The heavy chain of this antibody returns again and again to one leucine on a strand of its target, touching both the side chain and the backbone. Around that leucine lie other nonpolar residues, a patch of acids to one side and a helix to the other. The target is [ribosomal protein bS18]-alanine N-acetyltransferase from unclassified Lachnospiraceae, an enzyme that acetylates the N-terminal alanine of a ribosomal protein. Every structure and every change in binding described here is computed by a prediction model, not measured in a lab.

Target: MSRTRKMTSEDLSQVVKLEKETFSQPWSEKGFEEALLREENCFIVIEDTEIYGYCGYYKVLDEAEVMNVCIRKDSRNRGLGRIMMEALIKEARDAKVSNMILEVRVSNASAIHLYEKLGFVSLGIRKDFYEMPREDAVIMQYLL

Starting antibody, heavy then light chain: VH: EVQLVESGGGLVQPGGSLRLSCAASGFTSLYYAYHWVRQAPGKGLEWVGWILDGLGITDYADSVKGRFTISADTSKNTAYLQMNSLRAEDTAVYYCARPQYGLDYWGQGTLVTVSS VL: DIQMTQSPSSLSASVGDRVTITCRASQDVSSLLAWYQQKPGKAPKLLIYSASSLQSGVPSRFSGSGSGTDFTLTISSLQPEDFATYYCQQFLNSPLTFGQGTKVEIK

Predicted structure:
Amino acid sequence: MSRTRKMTSEDLSQVVKLEKETFSQPWSEKGFEEALLREENCFIVIEDTEIYGYCGYYKVLDEAEVMNVCIRKDSRNRGLGRIMMEALIKEARDAKVSNMILEVRVSNASAIHLYEKLGFVSLGIRKDFYEMPREDAVIMQYLL
Amino acid sequence: EVQLVESGGGLVQPGGSLRLSCAASGFTSLYYAYHWVRQAPGKGLEWVGWILDGLGITDYADSVKGRFTISADTSKNTAYLQMNSLRAEDTAVYYCARPQYGLDYWGQGTLVTVSS
Amino acid sequence: DIQMTQSPSSLSASVGDRVTITCRASQDVSSLLAWYQQKPGKAPKLLIYSASSLQSGVPSRFSGSGSGTDFTLTISSLQPEDFATYYCQQFLNSPLTFGQGTKVEIK
């Protein structure tokens, strides 16, 4: 039913709409286009008849920074985030990534719980990382 | 085996400076996160601050902000706590610790005494 | 700052007793709560992470429970080597505050 696959430029109209609905400082379509052009980056979508969510990472050497984790509001709490993140971790492992780092709002308990269940560990707090509203981030790491 | 070894503690006068080191071994991660925690004689644990080496992220407790600086040398797997403008209330055993869901590895601590 | 308040501040118990220590956070800390044991003259030792997960090498008589603001460390059958001071720490908001400690004495 729902499945994951690599994001393509044809996905970007849907992805940009979700990004704007989800984040206070959304990426532009051009931002996604530029990210997709870099072979070391990995972006995936989770879909059925339409795109329910997306996520990705930037890779520098053997380290990955997880970016833009998003599930459509009406599709949350159905395990799609777990499936999507498991696929991203698999892609990172296949690409010989040694660790993955992410930031998450301290108020986002559901995302923190998801990441804990996946095996991410909390390293510490980055003060005032987010804007609108201003908020600390939990920094979490997955070792592959 | 994982080890953290603190060094650099000693006796220092108020207003003085001291630099502590935390040497890590047995880790293979490219990102090293180090926390500093102190404990005044007969008192509880107080978080001092942390660094995520590789990304240069730091934060500090208000009680030390502006006086203490945490840094790291990636090539030596070593973190440092530079303590300036020391006060009597900074007298404590200083621990470094690695964070993986809480602080799962700790050094043995190094004593800093601030006294005239 | 999130204040972490432990109860009791100290207790005495006999070998074999069930001991319960509580930790209350002034704000919701989700499950990002750790428990430590510290013996005199030694560094703290992690017992429980993520509120309820037992650290490797820690005896199974130790357990943790709770989420949000109310957390409990339980020692199911107290042993002589469990004489120590116990601390909780929240790991959600900077500064990463500890509770004031609970001293456990063996009768």
């Amino acid at each position: 039913m729902s499945r994951t696959r690599k994001m393509t430029s044809e996905d970007l109209s849907q992805v940009v709409k979700l990004e704007k609905e989800t984040f206070s400082q959304p990426w532009s379509e051009k931002g996604f286009e530029e990210a997709l052009l870099r072979e070391e980056n990995c972006f995936i979508v989770i879909e059925d008849t339409e795109i329910y969510g997306y996520c990705g990472y930037y890779k520098v050497l053997d380290e990955a920074e997880v970016m833009n984790v998003c599930i459509r509001k009406d599709s949350r709490n159905r395990g799609l985030g777990r499936i999507m993140m498991e696929a991203l971790i698999k892609e990172a492992r296949d690409a010989k990534v040694s660790n993955m780092i992410l930031e998450v709002r301290v108020s986002n308990a559901s995302a923190i719980h998801l990441y804990e269940k996946l095996g991410f560990v909390s390293l510490g707090i980055r003060k005032d990382f987010y804007e609108m509203p201003r908020e600390d981030a939990v920094i979490m790491q997955y070792l592959l | 085996e994982v080890q953290l070894v603190e060094s650099g503690g000693g006796l220092v006068q108020p207003g003085g400076s001291l630099r502590l080191s935390c040497a890590a071994s047995g880790f293979t991660s490219l990102y090293y996160a180090y926390h500093w925690v102190r404990q005044a004689p007969g008192k509880g644990l107080e978080w001092v601050g942390w660094i995520l080496d590789g990304l240069g992220i730091t934060d500090y407790a208000d009680s030390v902000k502006g006086r203490f600086t945490i840094s790291a040398d990636t090539s030596k797997n070593t973190a440092y706590l530079q303590m300036n403008s020391l006060r009597a209330e900074d007298t404590a055993v200083y621990y470094c610790a690695r964070p993986q869901y809480g602080l799962d590895y700790w050094g043995q601590g190094t004593l800093v005494t601030v006294s005239s | 700052d999130i204040q972490m308040t432990q109860s009791p501040s100290s207790l005495s118990a006999s070998v074999g007793d069930r001991v319960t220590i509580t930790c209350r956070a002034s704000q919701d800390v989700s499950s990002l709560l750790a428990w430590y044991q510290q013996k005199p003259g030694k560094a703290p030792k992690l017992l429980i992470y993520s509120a309820s997960s037992l650290q490797s090498g820690v005896p199974s008589r130790f357990s943790g429970s709770g989420s949000g603001t109310d957390f409990t460390l339980t020692i199911s059958s107290l042993q002589p080597e469990d004489f120590a001071t116990y601390y909780c720490q929240q790991f959600l908001n900077s500064p990463l505050t500890f509770g004031q400690g609970t001293k456990v004495e063996i009768k």

The leucine is the target's L123. Numbering is sequential along each chain. The starting antibody is the first parent sequence; a design replaces it only when it ranks better.

### Heavy H35N with light L96V

Q: Heavy H35, in CDR-H1, hydrogen-bonds to the backbone of the target's L123. Light L96, in CDR-L3, only grazes the target's I125. What happens when the mutations H35N and L96V are made together?

A: The design ranks far worse, and the parent sequence stands. The model finds no reliable placement for either new residue, so there are no new contacts to read. Asparagine is smaller than histidine and may not keep the hydrogen bond, but the paired design cannot say which mutation does the harm.

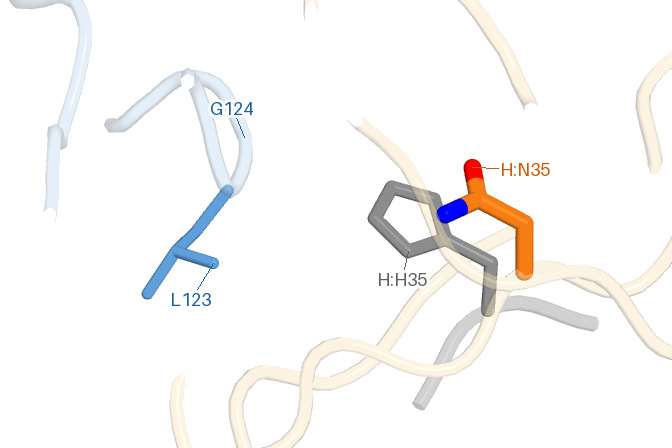
Heavy H35N near the target's L123 and G124, with the old side chain in gray, the new one in orange and the target's residues in blue. Only one of the repeated predictions is pictured each time, with dashes for its possible hydrogen bonds; the discussion ignores those that don't recur across predictions.

### Heavy H35W

Q: The same histidine is now changed alone, to a much larger aromatic residue. Can tryptophan stand in for H35 beside the backbone of the target's L123?

A: By the score this design is far inferior to the parent sequence, which is kept. Again the pose is too uncertain to show what the new residue touches. Tryptophan is bulkier than histidine, so crowding is a plausible reason, though not one the contacts can confirm.

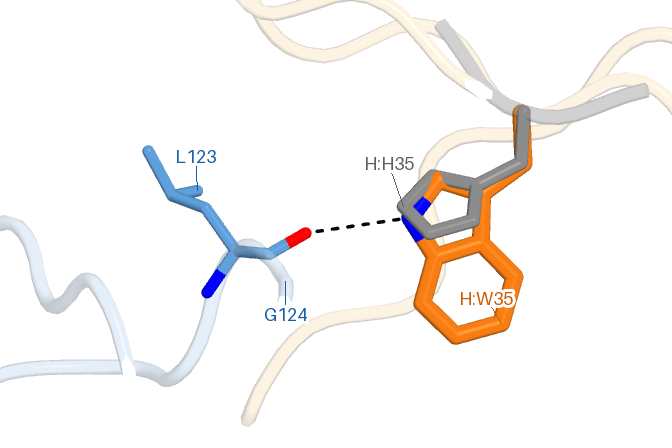
Heavy H35W beside the target's L123 and G124.

### Heavy P99G

Q: Heavy P99, in CDR-H3, rests against the target's L123. What does the mutation P99G do?

A: It is predicted to diminish binding by a large margin, so P99 stays. No trustworthy pose emerges for the variant. Glycine has no side chain to offer the leucine, and that missing nonpolar contact probably contributes.

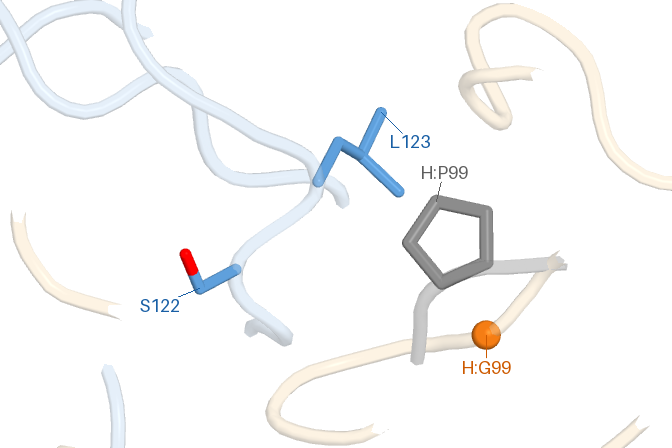
Heavy P99G laid onto the earlier design's pose, with the target's S122 and L123.

### Light S30L

Q: Light S30, in CDR-L1, hydrogen-bonds to the target's H113, on a helix. The mutation S30L gives up that polar group for a nonpolar side chain. Is the exchange worthwhile?

A: This design scores above the parent sequence and takes its place. Light L30 now packs against the target's A109 and I112, while heavy Y31 loses its contact with N99. The likely gain is nonpolar contact with two nonpolar helix residues, which seems to outweigh the lost hydrogen bond.

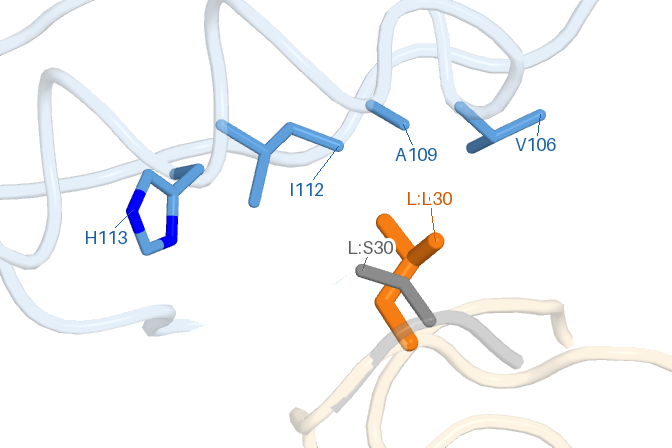
Light S30L near the target's V106, A109, I112 and H113.

### Heavy Y101I with light S94Y

Q: Heavy Y101, in CDR-H3, packs on the target's V121, and light S94, in CDR-L3, packs on I125. How does the design fare with Y101I and S94Y together?

A: It ranks far worse, leaving the parent sequence unchanged. Neither new side chain is placed with confidence, so the contacts do not explain the drop. Isoleucine lacks tyrosine's ring and tyrosine is far larger than serine; either change could matter, and nothing here separates them.

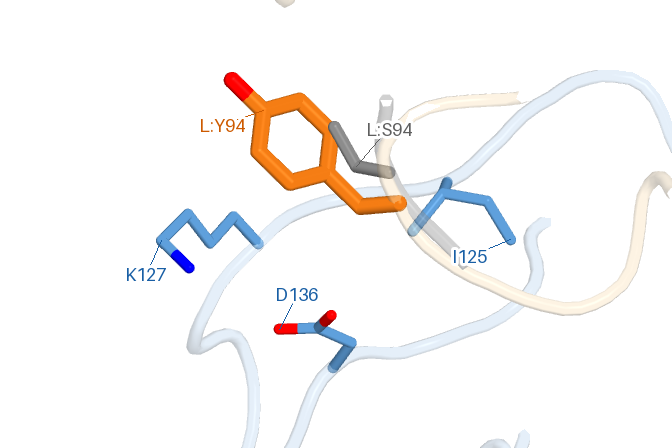
Light S94Y near the target's I125, K127 and D136.

### Heavy L52N with light N93W

Q: Heavy L52, in CDR-H2, packs on the target's L123 and I139. Light N93, in CDR-L3, makes only slight contact with V106 and I125. What follows from L52N combined with N93W?

A: The score falls far below that of the parent sequence, and neither mutation is carried forward. Heavy N52 hardly reaches L123, whereas light W93 does pack on V106. Losing nonpolar contact at position 52 may cost more than the tryptophan returns, but the two effects remain tangled.

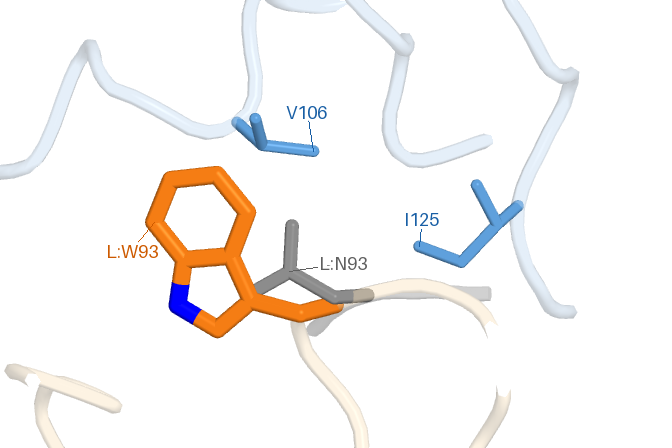
Light N93W near the target's V106 and I125.

### Heavy W50T

Q: Heavy W50, in CDR-H2, packs on the target's L123, G124, I125 and I139 and hydrogen-bonds to the backbone of I125. What remains when W50T is made?

A: The design is inferior by the score, though not drastically, and W50 is retained. Heavy T50 has only a faint contact with L123, and heavy I57 loses its packing on I139. Threonine is probably too small to cover the nonpolar surface that tryptophan fills.

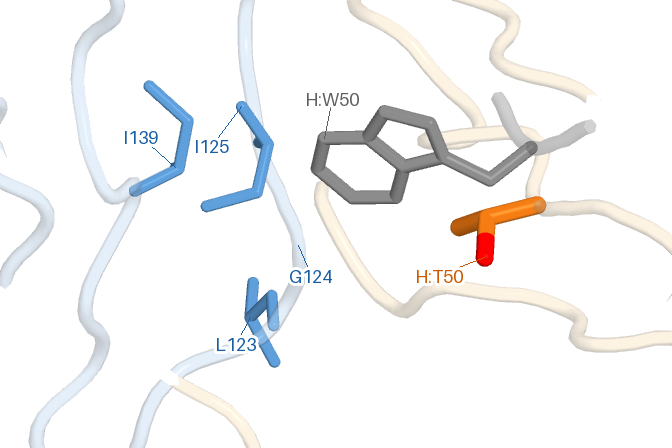
Heavy W50T near the target's L123, G124, I125 and I139.

### Heavy W50V with light L96D

Q: Valine is small like threonine but wholly nonpolar. Here W50V replaces the same broad set of contacts, while L96D puts an acid where light L96 brushes the target's G124 and I125. How does the pair do?

A: It is predicted to diminish binding severely, so the parent sequence remains. The model settles on no dependable pose for either residue. Valine's small size is a likely problem, as is a charge beside nonpolar I125, but their shares cannot be divided.

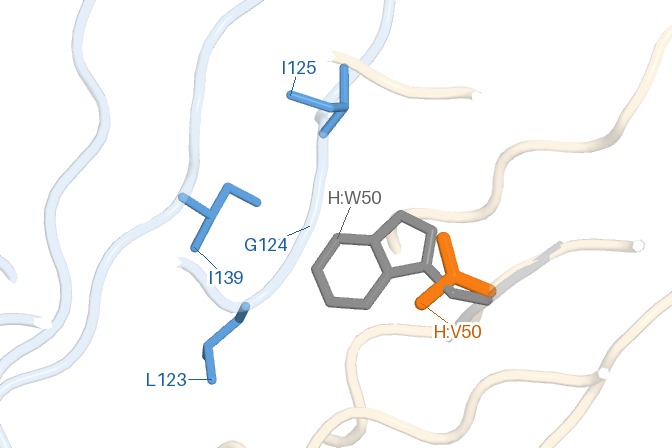
Heavy W50V laid onto the earlier design's pose, with the target's L123, G124, I125 and I139.

### Heavy L52Y with heavy T58I

Q: Heavy L52 still packs on the target's L123 and I139. Heavy T58, also in CDR-H2, has no lasting contact with the target. What do L52Y and T58I do together?

A: The pair ranks better and becomes the new parent sequence. Heavy Y52 hydrogen-bonds to the target's E63 and N99 and packs on E63, I101 and L123, giving up I139. Tyrosine combines a ring with a polar hydroxyl, which plausibly suits this mixed surface. Heavy I58 still lacks a steady contact, so any contribution from it is unresolved.

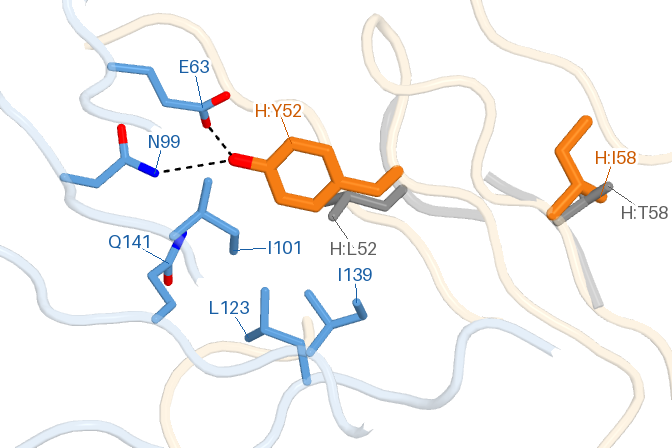
Heavy L52Y and T58I near the target's E63, N99, I101, L123, I139 and Q141.

### Light F91G

Q: Light F91, in CDR-L3, packs on the target's S122 and hydrogen-bonds to it through its own backbone. What does the interface lose or keep with F91G?

A: The design scores below the parent sequence, so F91 is kept. Light G91 makes only passing contact with S122 and I125, the backbone hydrogen bond is gone, and light L32 no longer packs on E116. The absence of a large aromatic side chain is the probable root of the loss.

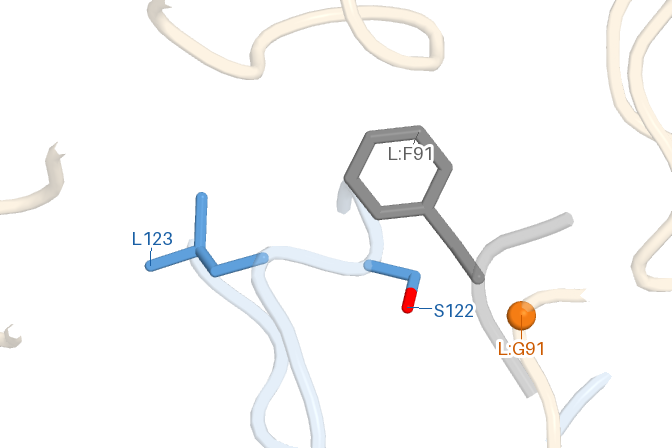
Light F91G near the target's S122 and L123.

### Heavy G54N

Q: Heavy G54, in CDR-H2, has no steady contact with the target. Does G54N, which adds a polar side chain, change that?

A: Yes: the design is superior by the score and becomes the parent sequence. Heavy N54 hydrogen-bonds to the target's E63, the acid that heavy Y52 also engages. An uncharged polar group able to pair with an acid is the likely benefit.

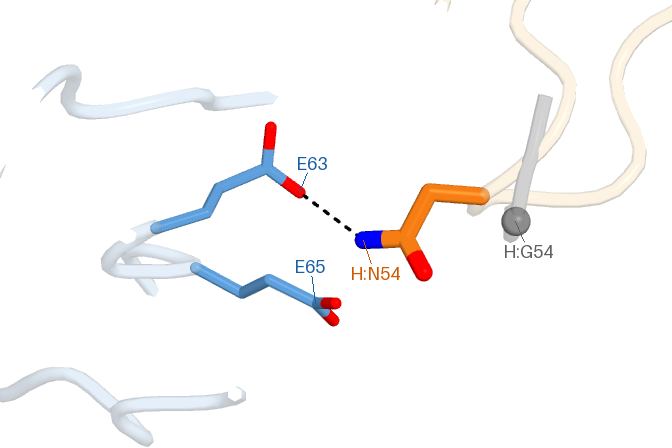
Heavy G54N near the target's E63 and E65.

### Light L30M

Q: Light L30 packs on the target's A109 and I112. Methionine is also nonpolar and of similar size. What does L30M change?

A: Practically nothing: the two designs rank about level, and the parent sequence is kept. Light M30 packs on the same two residues. Their similar size and polarity fit that result.

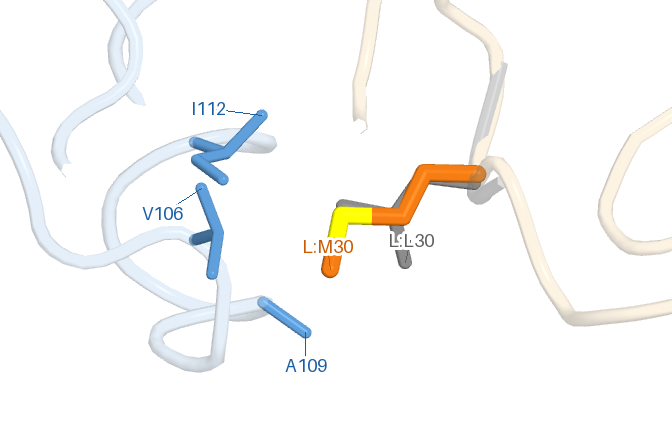
Light L30M near the target's V106, A109 and I112.

### Heavy S29L with light L32A

Q: Heavy S29, in CDR-H1, lightly touches the target's D62 and S98. Light L32, in CDR-L1, packs on I112, E116 and S122. What happens with S29L and L32A together?

A: The design ranks far worse and is set aside. Neither new residue holds a steady contact. Light N93 and the backbone of light S94 gain hydrogen bonds to D136, and light F91 packs on G124, but heavy D59 loses K127 and heavy Q100 and Y101 lose L143. Alanine's small size probably hurts at position 32, though S29L may share the blame.

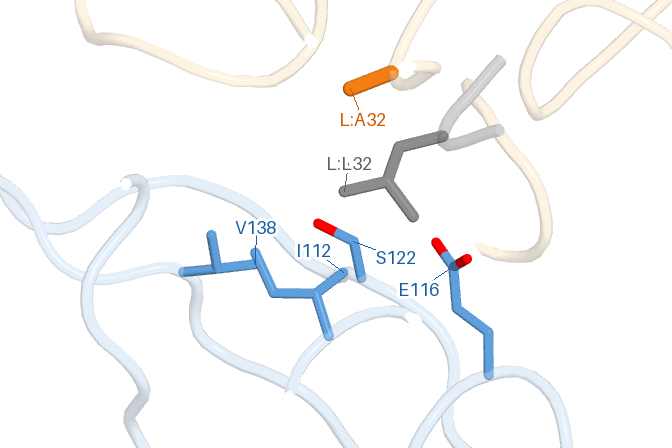
Light L32A near the target's I112, E116, S122 and V138.

### Light L30A

Q: Alanine keeps position 30 nonpolar but shortens the side chain that packs on the target's A109 and I112. Is nonpolar character enough for L30A?

A: Apparently not: the mutation is predicted to diminish binding greatly, and L30 stays. Light A30 has no steady contact with the target, although light S94 gains packing on K127. The side chain is probably too short to fill the space beside the helix.

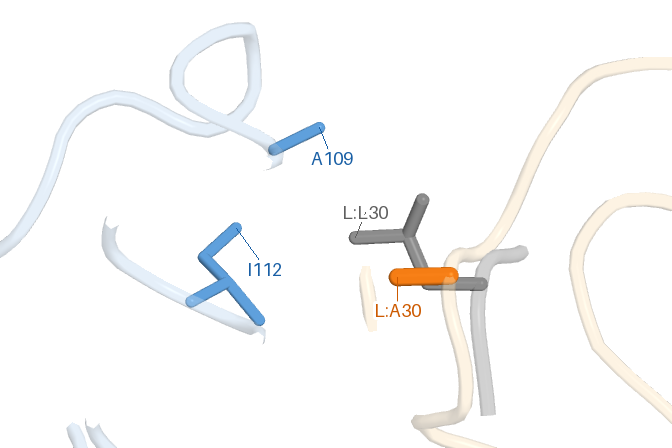
Light L30A near the target's A109 and I112.

### Light L96P

Q: Light L96 lightly touches the target's L123, G124 and I125. What does L96P do to this edge of CDR-L3?

A: It ranks worse than the parent sequence, which is kept. Yet light P96 packs on I125, heavy Y32 gains a hydrogen bond to D62 and light L32 packs on V138. Against that, heavy Y52 loses its hydrogen bond to N99 and heavy D59 its packing on K127. These mixed changes do not clearly explain the result.

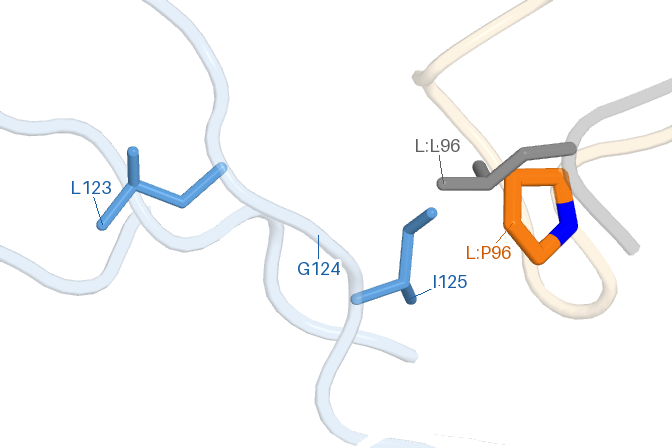
Light L96P near the target's L123, G124 and I125.

### The final design and what the target wants

The best design carries light S30L and heavy L52Y, T58I and G54N. It ranks far better than the starting antibody, and its interface is predicted with confidence.

Final antibody, heavy then light chain: VH: EVQLVESGGGLVQPGGSLRLSCAASGFTSLYYAYHWVRQAPGKGLEWVGWIYDNLGIIDYADSVKGRFTISADTSKNTAYLQMNSLRAEDTAVYYCARPQYGLDYWGQGTLVTVSS VL: DIQMTQSPSSLSASVGDRVTITCRASQDVLSLLAWYQQKPGKAPKLLIYSASSLQSGVPSRFSGSGSGTDFTLTISSLQPEDFATYYCQQFLNSPLTFGQGTKVEIK

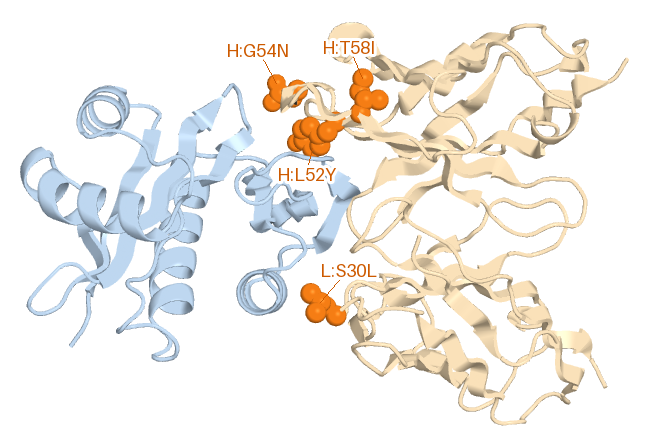
The whole final complex, with the target in pale blue, the binder in pale orange and the side chains that differ from the start as orange spheres.

Around the target's L123, the predictions favor keeping heavy W50, H35 and P99. Position 50 wants a large aromatic side chain: threonine alone ranks worse, and valine fails in company with L96D. Position 35 favors histidine, whose side chain reaches the backbone of L123; tryptophan fails alone and asparagine fails in a pair. At position 99, glycine is a poor substitute for proline.

Near the target's E63, the predictions favor polar groups that can hydrogen-bond to an acid. Heavy N54 earns this on its own. Heavy Y52 adds aromatic packing, but its gain arrives together with T58I, and the failure of asparagine there comes with N93W.

Against the helix at A109 and I112, light position 30 wants a nonpolar side chain of some length. Leucine and methionine serve about equally, leucine outranks serine, and alanine is far too small. Light F91 is worth keeping for its bulk, and light L32 probably is too, although its only replacement is tested alongside S29L.

Light L96 is best left alone: proline ranks worse by itself, while valine and aspartate appear only in failing pairs. Heavy Y101 and light S94 also deserve caution, since they are changed only together. Above all, the predictions advise against trimming the large side chains that cover the nonpolar surface, and against assuming that one new contact will repay the loss of an established one.